Client: The target is a Fis family transcriptional regulator from Gammaproteobacteria: MKKTDKKHEKAIITALTKVCDQAMETFEGFQWLTHQVDFNDISRSIKVTCVFETRAQVSHFIGSPTGGEKRKEMSRLIQSELKPLGIQLQDSFKQIKFDSEEACLEEHQGKWNHRLGNL

The starting design is a 77-residue minibinder: NTREVMARFSLGGYTYFVPVEVPEEELDDLDAVLDAILERIAELALNLRNARVVKEREKEDAKGGTRPVMTVSAEEQ

Modelled complex:
Amino acid sequence: MKKTDKKHEKAIITALTKVCDQAMETFEGFQWLTHQVDFNDISRSIKVTCVFETRAQVSHFIGSPTGGEKRKEMSRLIQSELKPLGIQLQDSFKQIKFDSEEACLEEHQGKWNHRLGNL
Amino acid sequence: NTREVMARFSLGGYTYFVPVEVPEEELDDLDAVLDAILERIAELALNLRNARVVKEREKEDAKGGTRPVMTVSAEEQ
Repeated sequence: MKKTDKKHEKAIITALTKVCDQAMETFEGFQWLTHQVDFNDISRSIKVTCVFETRAQVSHFIGSPTGGEKRKEMSRLIQSELKPLGIQLQDSFKQIKFDSEEACLEEHQGKWNHRLGNL
Repeated sequence: NTREVMARFSLGGYTYFVPVEVPEEELDDLDAVLDAILERIAELALNLRNARVVKEREKEDAKGGTRPVMTVSAEEQ
């Protein structure tokens, strides 16, 4: 890993720590988040998965008029913390994912490394 | 009373940001904090090999206190 990649990684981690802290206070059911990135093309490759407790909480986020507004709010939060780093997501609908511990339990026996590896 | 600490670790190409509740009286006991973090991580069926704690304490949380940040070393399986 190059020296500049480590500096970018640290900056991204700092930004996403802020996102996680804010999400815990703002969005009911939010539990944790994770990301992956290819430092050869950060803006196209960075993918953030936001994990909630239940399927219903995720459905409310994505599928209802009120939940659609919360999806936009969470997406704006993530993008606002990444923008100062020069990171502009190419396709936020594909690069920001919402998932639940309930779905992982039911579909992958609670094993997140399996669930995230099959995304 | 509990306080949230942020567990940050990398595993399998992903970096995780996992808030963990720790009893307030245990925040100065790094072994107790590590145990709480590993218990939460085990609930996600994630296993960290050769885990050790690196405390990255900062005065940055909104409550005016410090929030321990744990960096955990893990080896690929």

How does it sit?

Consultant: Its second strand pairs with a target strand, with backbone hydrogen bonds from Thr15 and Phe17 to target His35 and Leu33. Binder Phe17 and Pro19 lean on the neighbouring target helix, while binder Tyr16 and Leu44 meet target Trp32. All structures here are modelled, so every effect on binding is a prediction rather than a measurement.

Client: In the model, does P19S tighten or loosen the complex?

Consultant: It loosens the modelled complex greatly, so the start remains the reference, the design from which mutants are made. Binder Pro19 nestles against target Cys20, Met24 and Trp32, and the mutant has no reliable placement. Polar serine probably suits that greasy patch poorly.

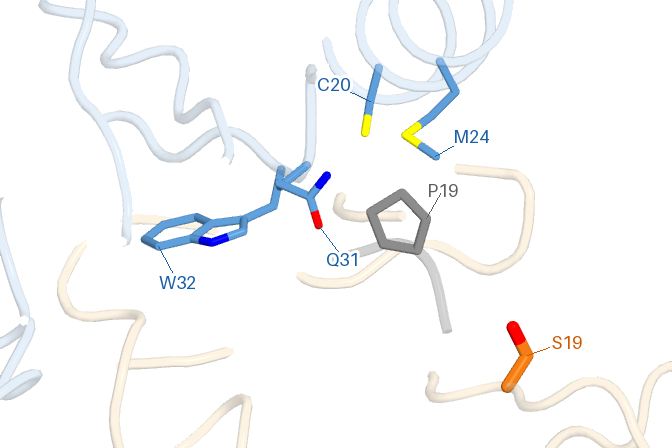
P19S is laid onto the earlier pose near target Cys20, Met24 and Trp32, with the old side chain gray, the new one orange and target residues blue. Throughout, dashed lines are the polar contacts of just the one model drawn; the text follows the consensus of the predictions, so the two can differ.

Client: What's the predicted effect of Y14R, P19K, R40A and K55F?

Consultant: Negative, strongly. No dependable pose emerges. Pro19's packing, Tyr14's hydrogen bonds and Arg40's salt bridge to target Glu101 are all at stake, so no single mutation takes the blame.

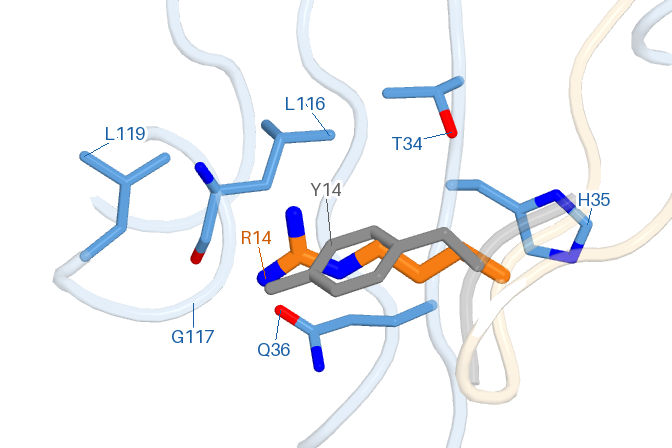
Y14R is laid onto the earlier pose near target Gln36 and Leu116.

Client: Is Y16F with A45G an upgrade or a downgrade?

Consultant: A predicted upgrade, making this the new reference. Phe16 keeps tyrosine's contacts with target Trp32, Thr34 and Leu116, so the hydroxyl looks dispensable. Gly45 largely lets go of target Lys111, while binder Leu46 gains target Trp112 and binder Tyr14 gains target Leu119. Glycine may let its loop settle, but either mutation could be responsible.

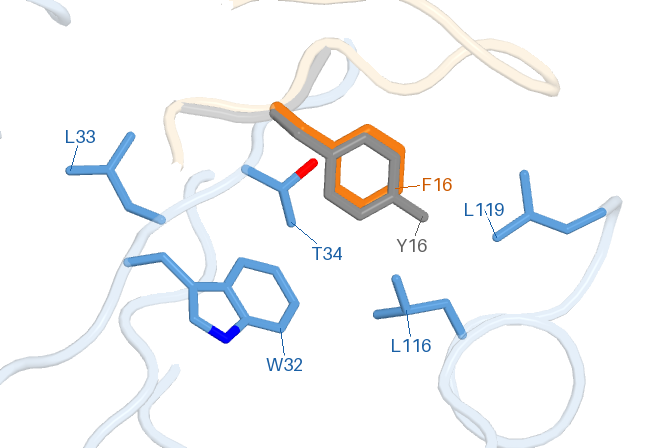
Y16F is shown with target Trp32, Thr34 and Leu116.

Client: Do G13S, P19Y, R40N and E43S tighten or loosen the complex?

Consultant: They are predicted to loosen it severely, leaving no trustworthy pose. Gly13 and Glu43 only graze the target, whereas Pro19 and Arg40 engage it, making their replacement the likelier cause.

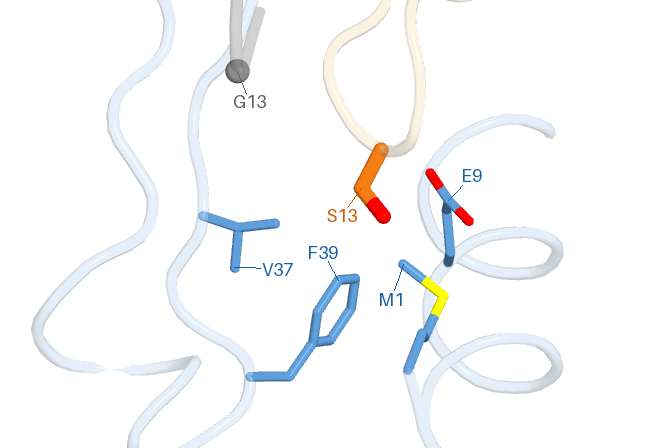
G13S is laid onto the earlier pose near target Val37 and Phe39.

Client: What's the effect of E4R on binding?

Consultant: Neutral is the prediction. Glu4, on the binder's first strand, skims target Met24; arginine rests on it and pairs with target Glu25. An exposed salt bridge may barely repay the cost of shedding water. The reference stays.

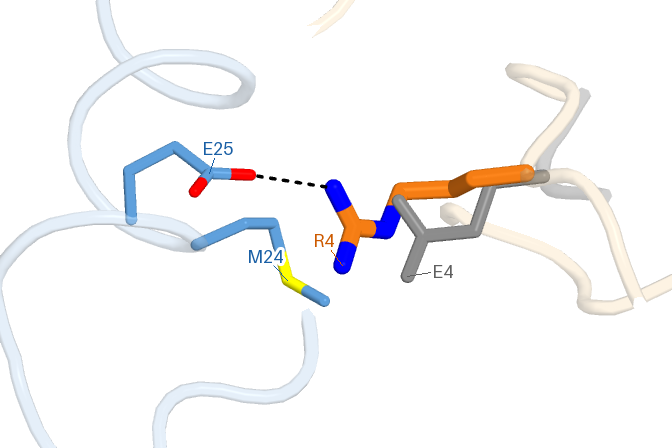
E4R is shown with target Met24 and Glu25.

Client: Is K59M an upgrade or a downgrade?

Consultant: A large predicted upgrade, and the new reference. Lys59, on the binder's third strand, has no lasting contact, but methionine lies against target Thr17, Lys18 and Asp21, and binder Glu4, Met6 and Arg8 gain contacts on that helix. The benefit may come from packing, or from removing a positive charge near target Lys18.

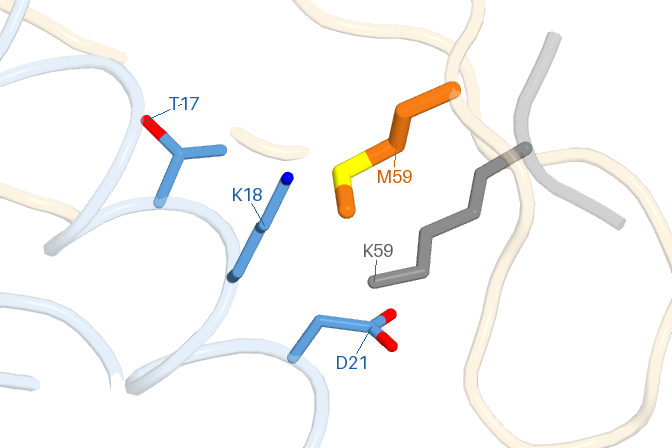
K59M is shown with target Thr17, Lys18 and Asp21.

Client: Does R67Y tighten or loosen things?

Consultant: Neither; modelled binding is about unchanged, and the reference stands. On the binder's fourth strand, tyrosine trades arginine's salt bridge with target Asp21 for added packing against target Thr17, while binder Ala62 loses its hold. The changes may cancel.

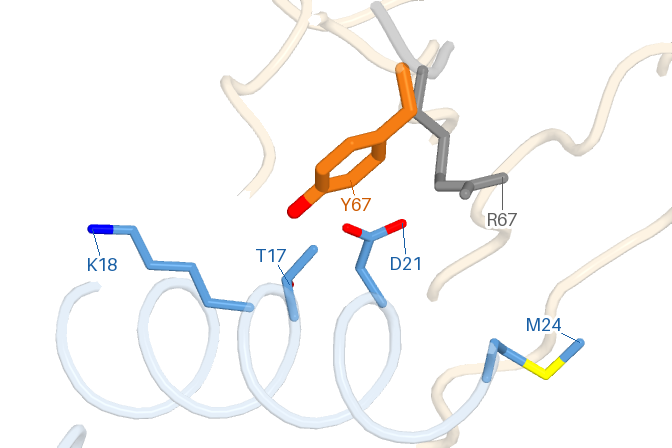
R67Y is shown with target Thr17, Asp21 and Met24.

Client: What's the computed effect of E4R, R8T, R67L and E76L?

Consultant: Positive, and all four enter the reference. Leu67 gives up the salt bridge to target Asp21, but Arg4 now pairs with both that residue and target Glu25. Leu76 reaches target Asn113 and Leu119, where glutamate has no stable contact. Thr8 loses arginine's hydrogen bond to target Thr17, and binder Arg40's salt bridge goes too. E4R alone is neutral in the earlier design and the others aren't isolated, so the credit can't be assigned.

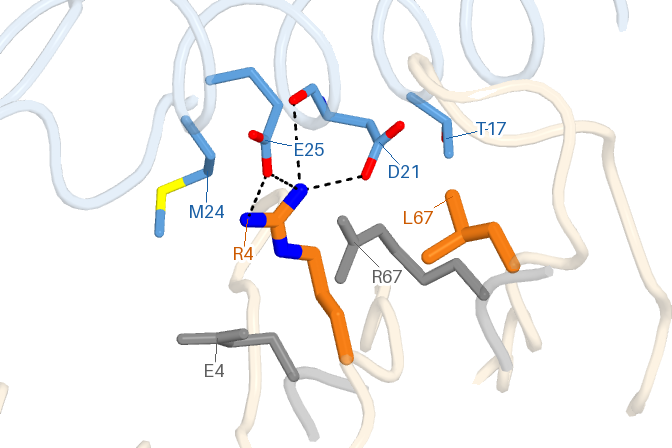
E4R and R67L are shown with target Asp21, Met24 and Glu25.

Client: Is G13Y an upgrade or a downgrade?

Consultant: Neither; a sideways move in the model, and not kept. From this binder loop tyrosine reaches target Asn118, which glycine doesn't, but binder Tyr14 loses its hydrogen bond to target Gln36, possibly offsetting that.

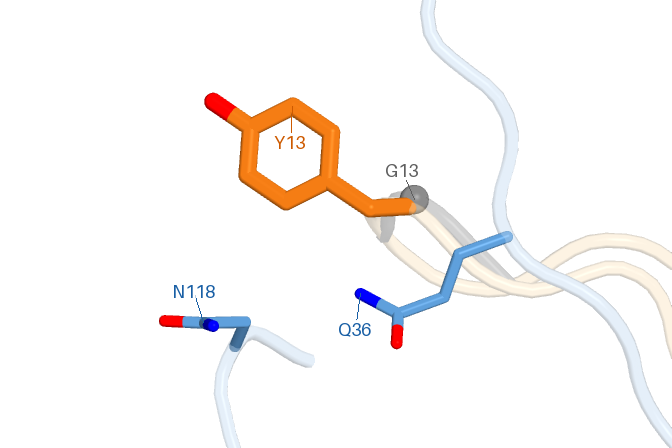
G13Y is shown with target Gln36 and Asn118.

Client: Does Y14H tighten or loosen the predicted complex?

Consultant: Neither, so tyrosine stays. Histidine keeps the hydrogen bond to target Gln36 and the packing against target Leu116 and Leu119. Tyrosine's bonds to the target backbone disappear, apparently at little cost.

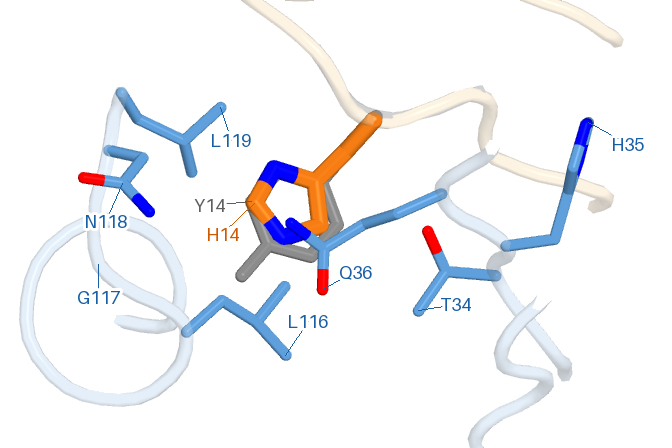
Y14H is shown with target Gln36, Leu116 and Leu119.

Client: And F17L's expected effect?

Consultant: Neutral, so it isn't carried forward. Leucine loses the ring's contacts with target Ile13, Thr17, Cys20 and His35. It retains target Leu16, Leu33 and the strand pairing, which may be enough.

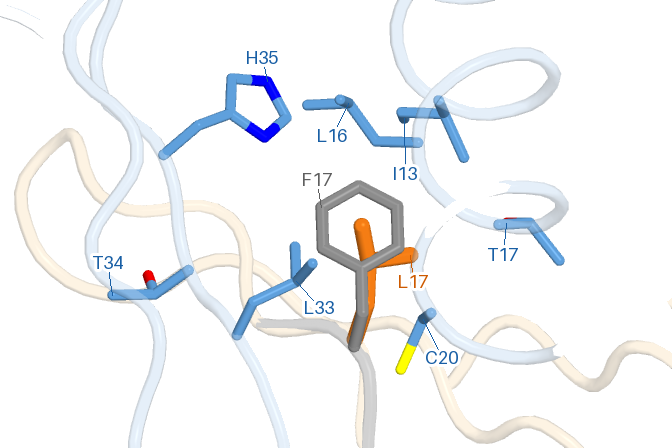
F17L is shown with target Ile13, Leu16 and Leu33.

Client: Is the M6Q, F17L, P19K and L44Y mutant an upgrade or a downgrade?

Consultant: A predicted downgrade. Lys19 abandons proline's contacts with target Cys20 and Trp32 and pairs with target Asp21, while binder Arg4 loses its salt bridges. Gln6 swaps some packing for a hydrogen bond to target Thr17, and Tyr44 adds target Glu101 to leucine's contacts. Since F17L alone is tolerated, suspicion falls on the others, especially P19K.

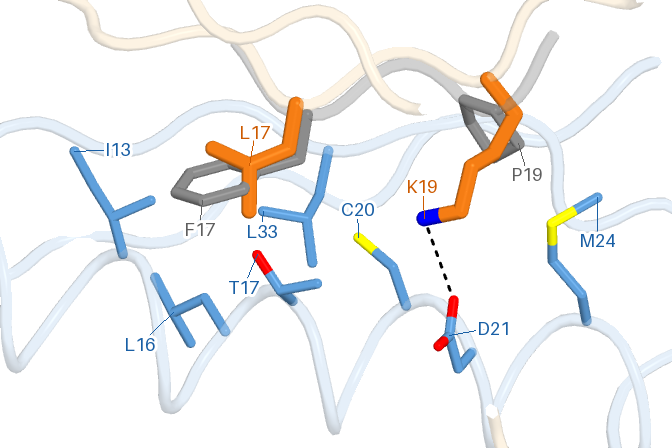
F17L and P19K are shown with target Cys20, Asp21, Met24 and Leu33.

Client: Do M6L and M59A tighten or loosen the complex?

Consultant: Neither, by prediction, and the reference holds. Leu6 keeps only target Thr17, and Ala59 scarcely reaches it. The thinner contacts don't explain the result, but it suggests that K59M owes much to removing lysine.

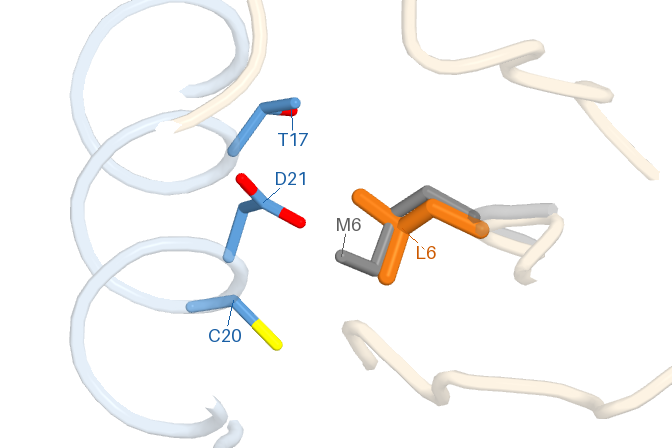
M6L is shown with target Thr17, Cys20 and Asp21.

Client: What's the modelled effect of M6F, G13S, F17M and L46T?

Consultant: Strongly negative. Thr46 loses leucine's contacts with target Trp112 and Asn113. Met17 covers less than phenylalanine, Phe6 keeps methionine's partners, and Ser13 takes over from binder Tyr14 in bonding to target Gln36. Release of the binder loop around position 46 is a plausible cause, though not isolated.

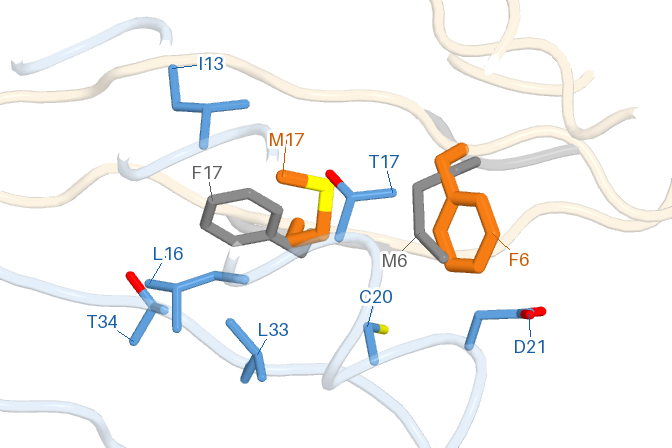
F17M and M6F are shown with target Ile13, Thr17, Cys20 and Leu33.

Client: Is Y14R with M59V an upgrade or a downgrade?

Consultant: Neither; the prediction is a sideways move, leaving the reference as it is. Arg14 preserves tyrosine's hydrogen bonds to target Gln36 and the Leu116 backbone, and still lies against target Leu116 and Leu119. Val59 touches target Lys18 in place of Thr14 and Thr17. Both positions appear accommodating.

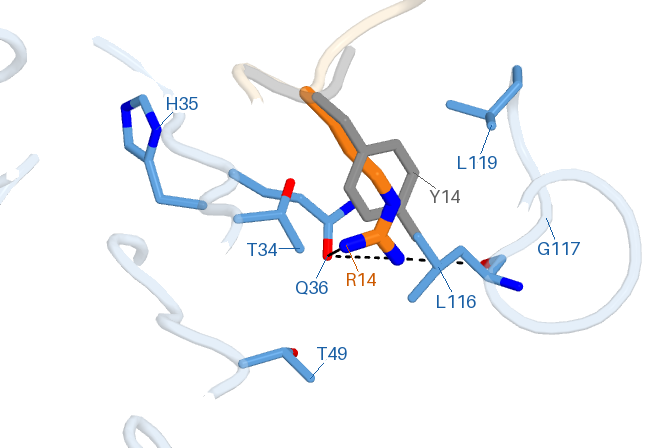
Y14R is shown with target Gln36, Leu116 and Leu119.

Client: Do L44I, L46R, A62G and K63I tighten or loosen the complex?

Consultant: They loosen the modelled complex greatly. Ile44 still meets target Trp32 and Trp112 but loses the backbone bond to the latter, and Arg46 leaves that tryptophan. In another binder loop, Gly62 and Ile63 forfeit a hydrogen bond to target Asp21 and a salt bridge to target Glu25. Two separate patches suffer, and either could matter.

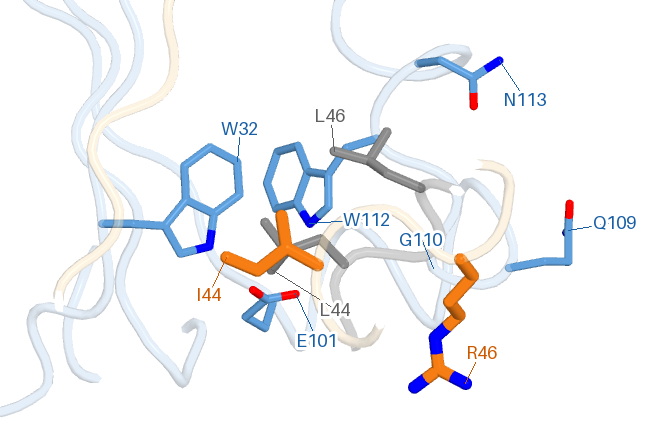
L44I and L46R are shown with target Trp32, Gly110, Trp112 and Asn113.

Client: What's the effect of Y14M?

Consultant: Neutral, by prediction, so it isn't kept. Methionine gives up all of tyrosine's hydrogen bonds, yet rests against target Thr34, Leu116, Asn118 and Leu119. Together with histidine and arginine, it suggests that covering the two target leucines counts for more here than hydrogen bonding.

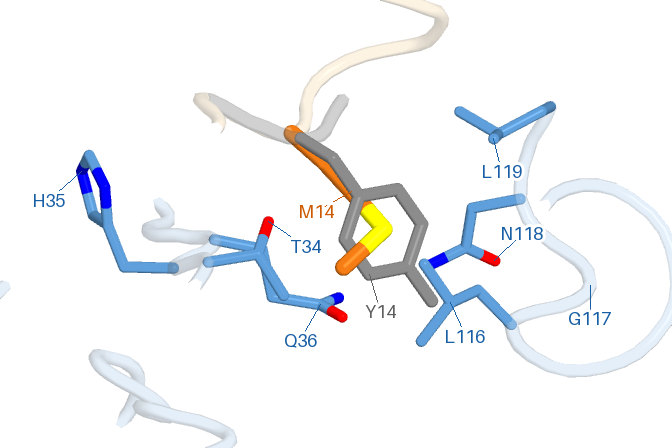
Y14M is shown with target Thr34, Leu116, Asn118 and Leu119.

Client: Which design comes out best overall?

Consultant: The reference carrying E4R, R8T, Y16F, A45G, K59M, R67L and E76L. It is predicted to bind far better than the start, with a confidently modelled interface. Its sequence is: NTRRVMATFSLGGYTFFVPVEVPEEELDDLDAVLDAILERIAELGLNLRNARVVKEREMEDAKGGTLPVMTVSAELQ

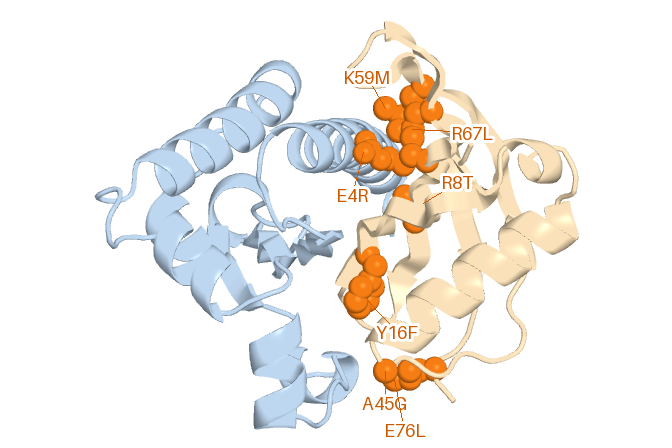
The whole final complex is shown with the target pale blue, the binder pale orange and the side chains that differ from the start as orange spheres.

Client: So what does this target want from a binder?

Consultant: The predictions favor a strand that pairs with target Leu33 and His35 through binder positions 15 and 17, surrounded by nonpolar packing. That means an aromatic ring at binder position 16, phenylalanine or leucine at 17, and proline at 19 against target Cys20, Met24 and Trp32. Leucines at binder positions 44 and 46 appear to form a second anchor on target Trp112.

Along the target helix, they favor an uncharged side chain at binder position 59, and the best design meets target Asp21 and Glu25 with binder Arg4 and Lys63, though neither shows a benefit alone. Binder position 14 accepts varied side chains long enough to cover target Leu116 and Leu119.

They argue against lysine at binder position 59 and, most consistently, against replacing Pro19. A polar or charged residue at binder position 46 also looks risky, although that evidence comes only from combined mutations.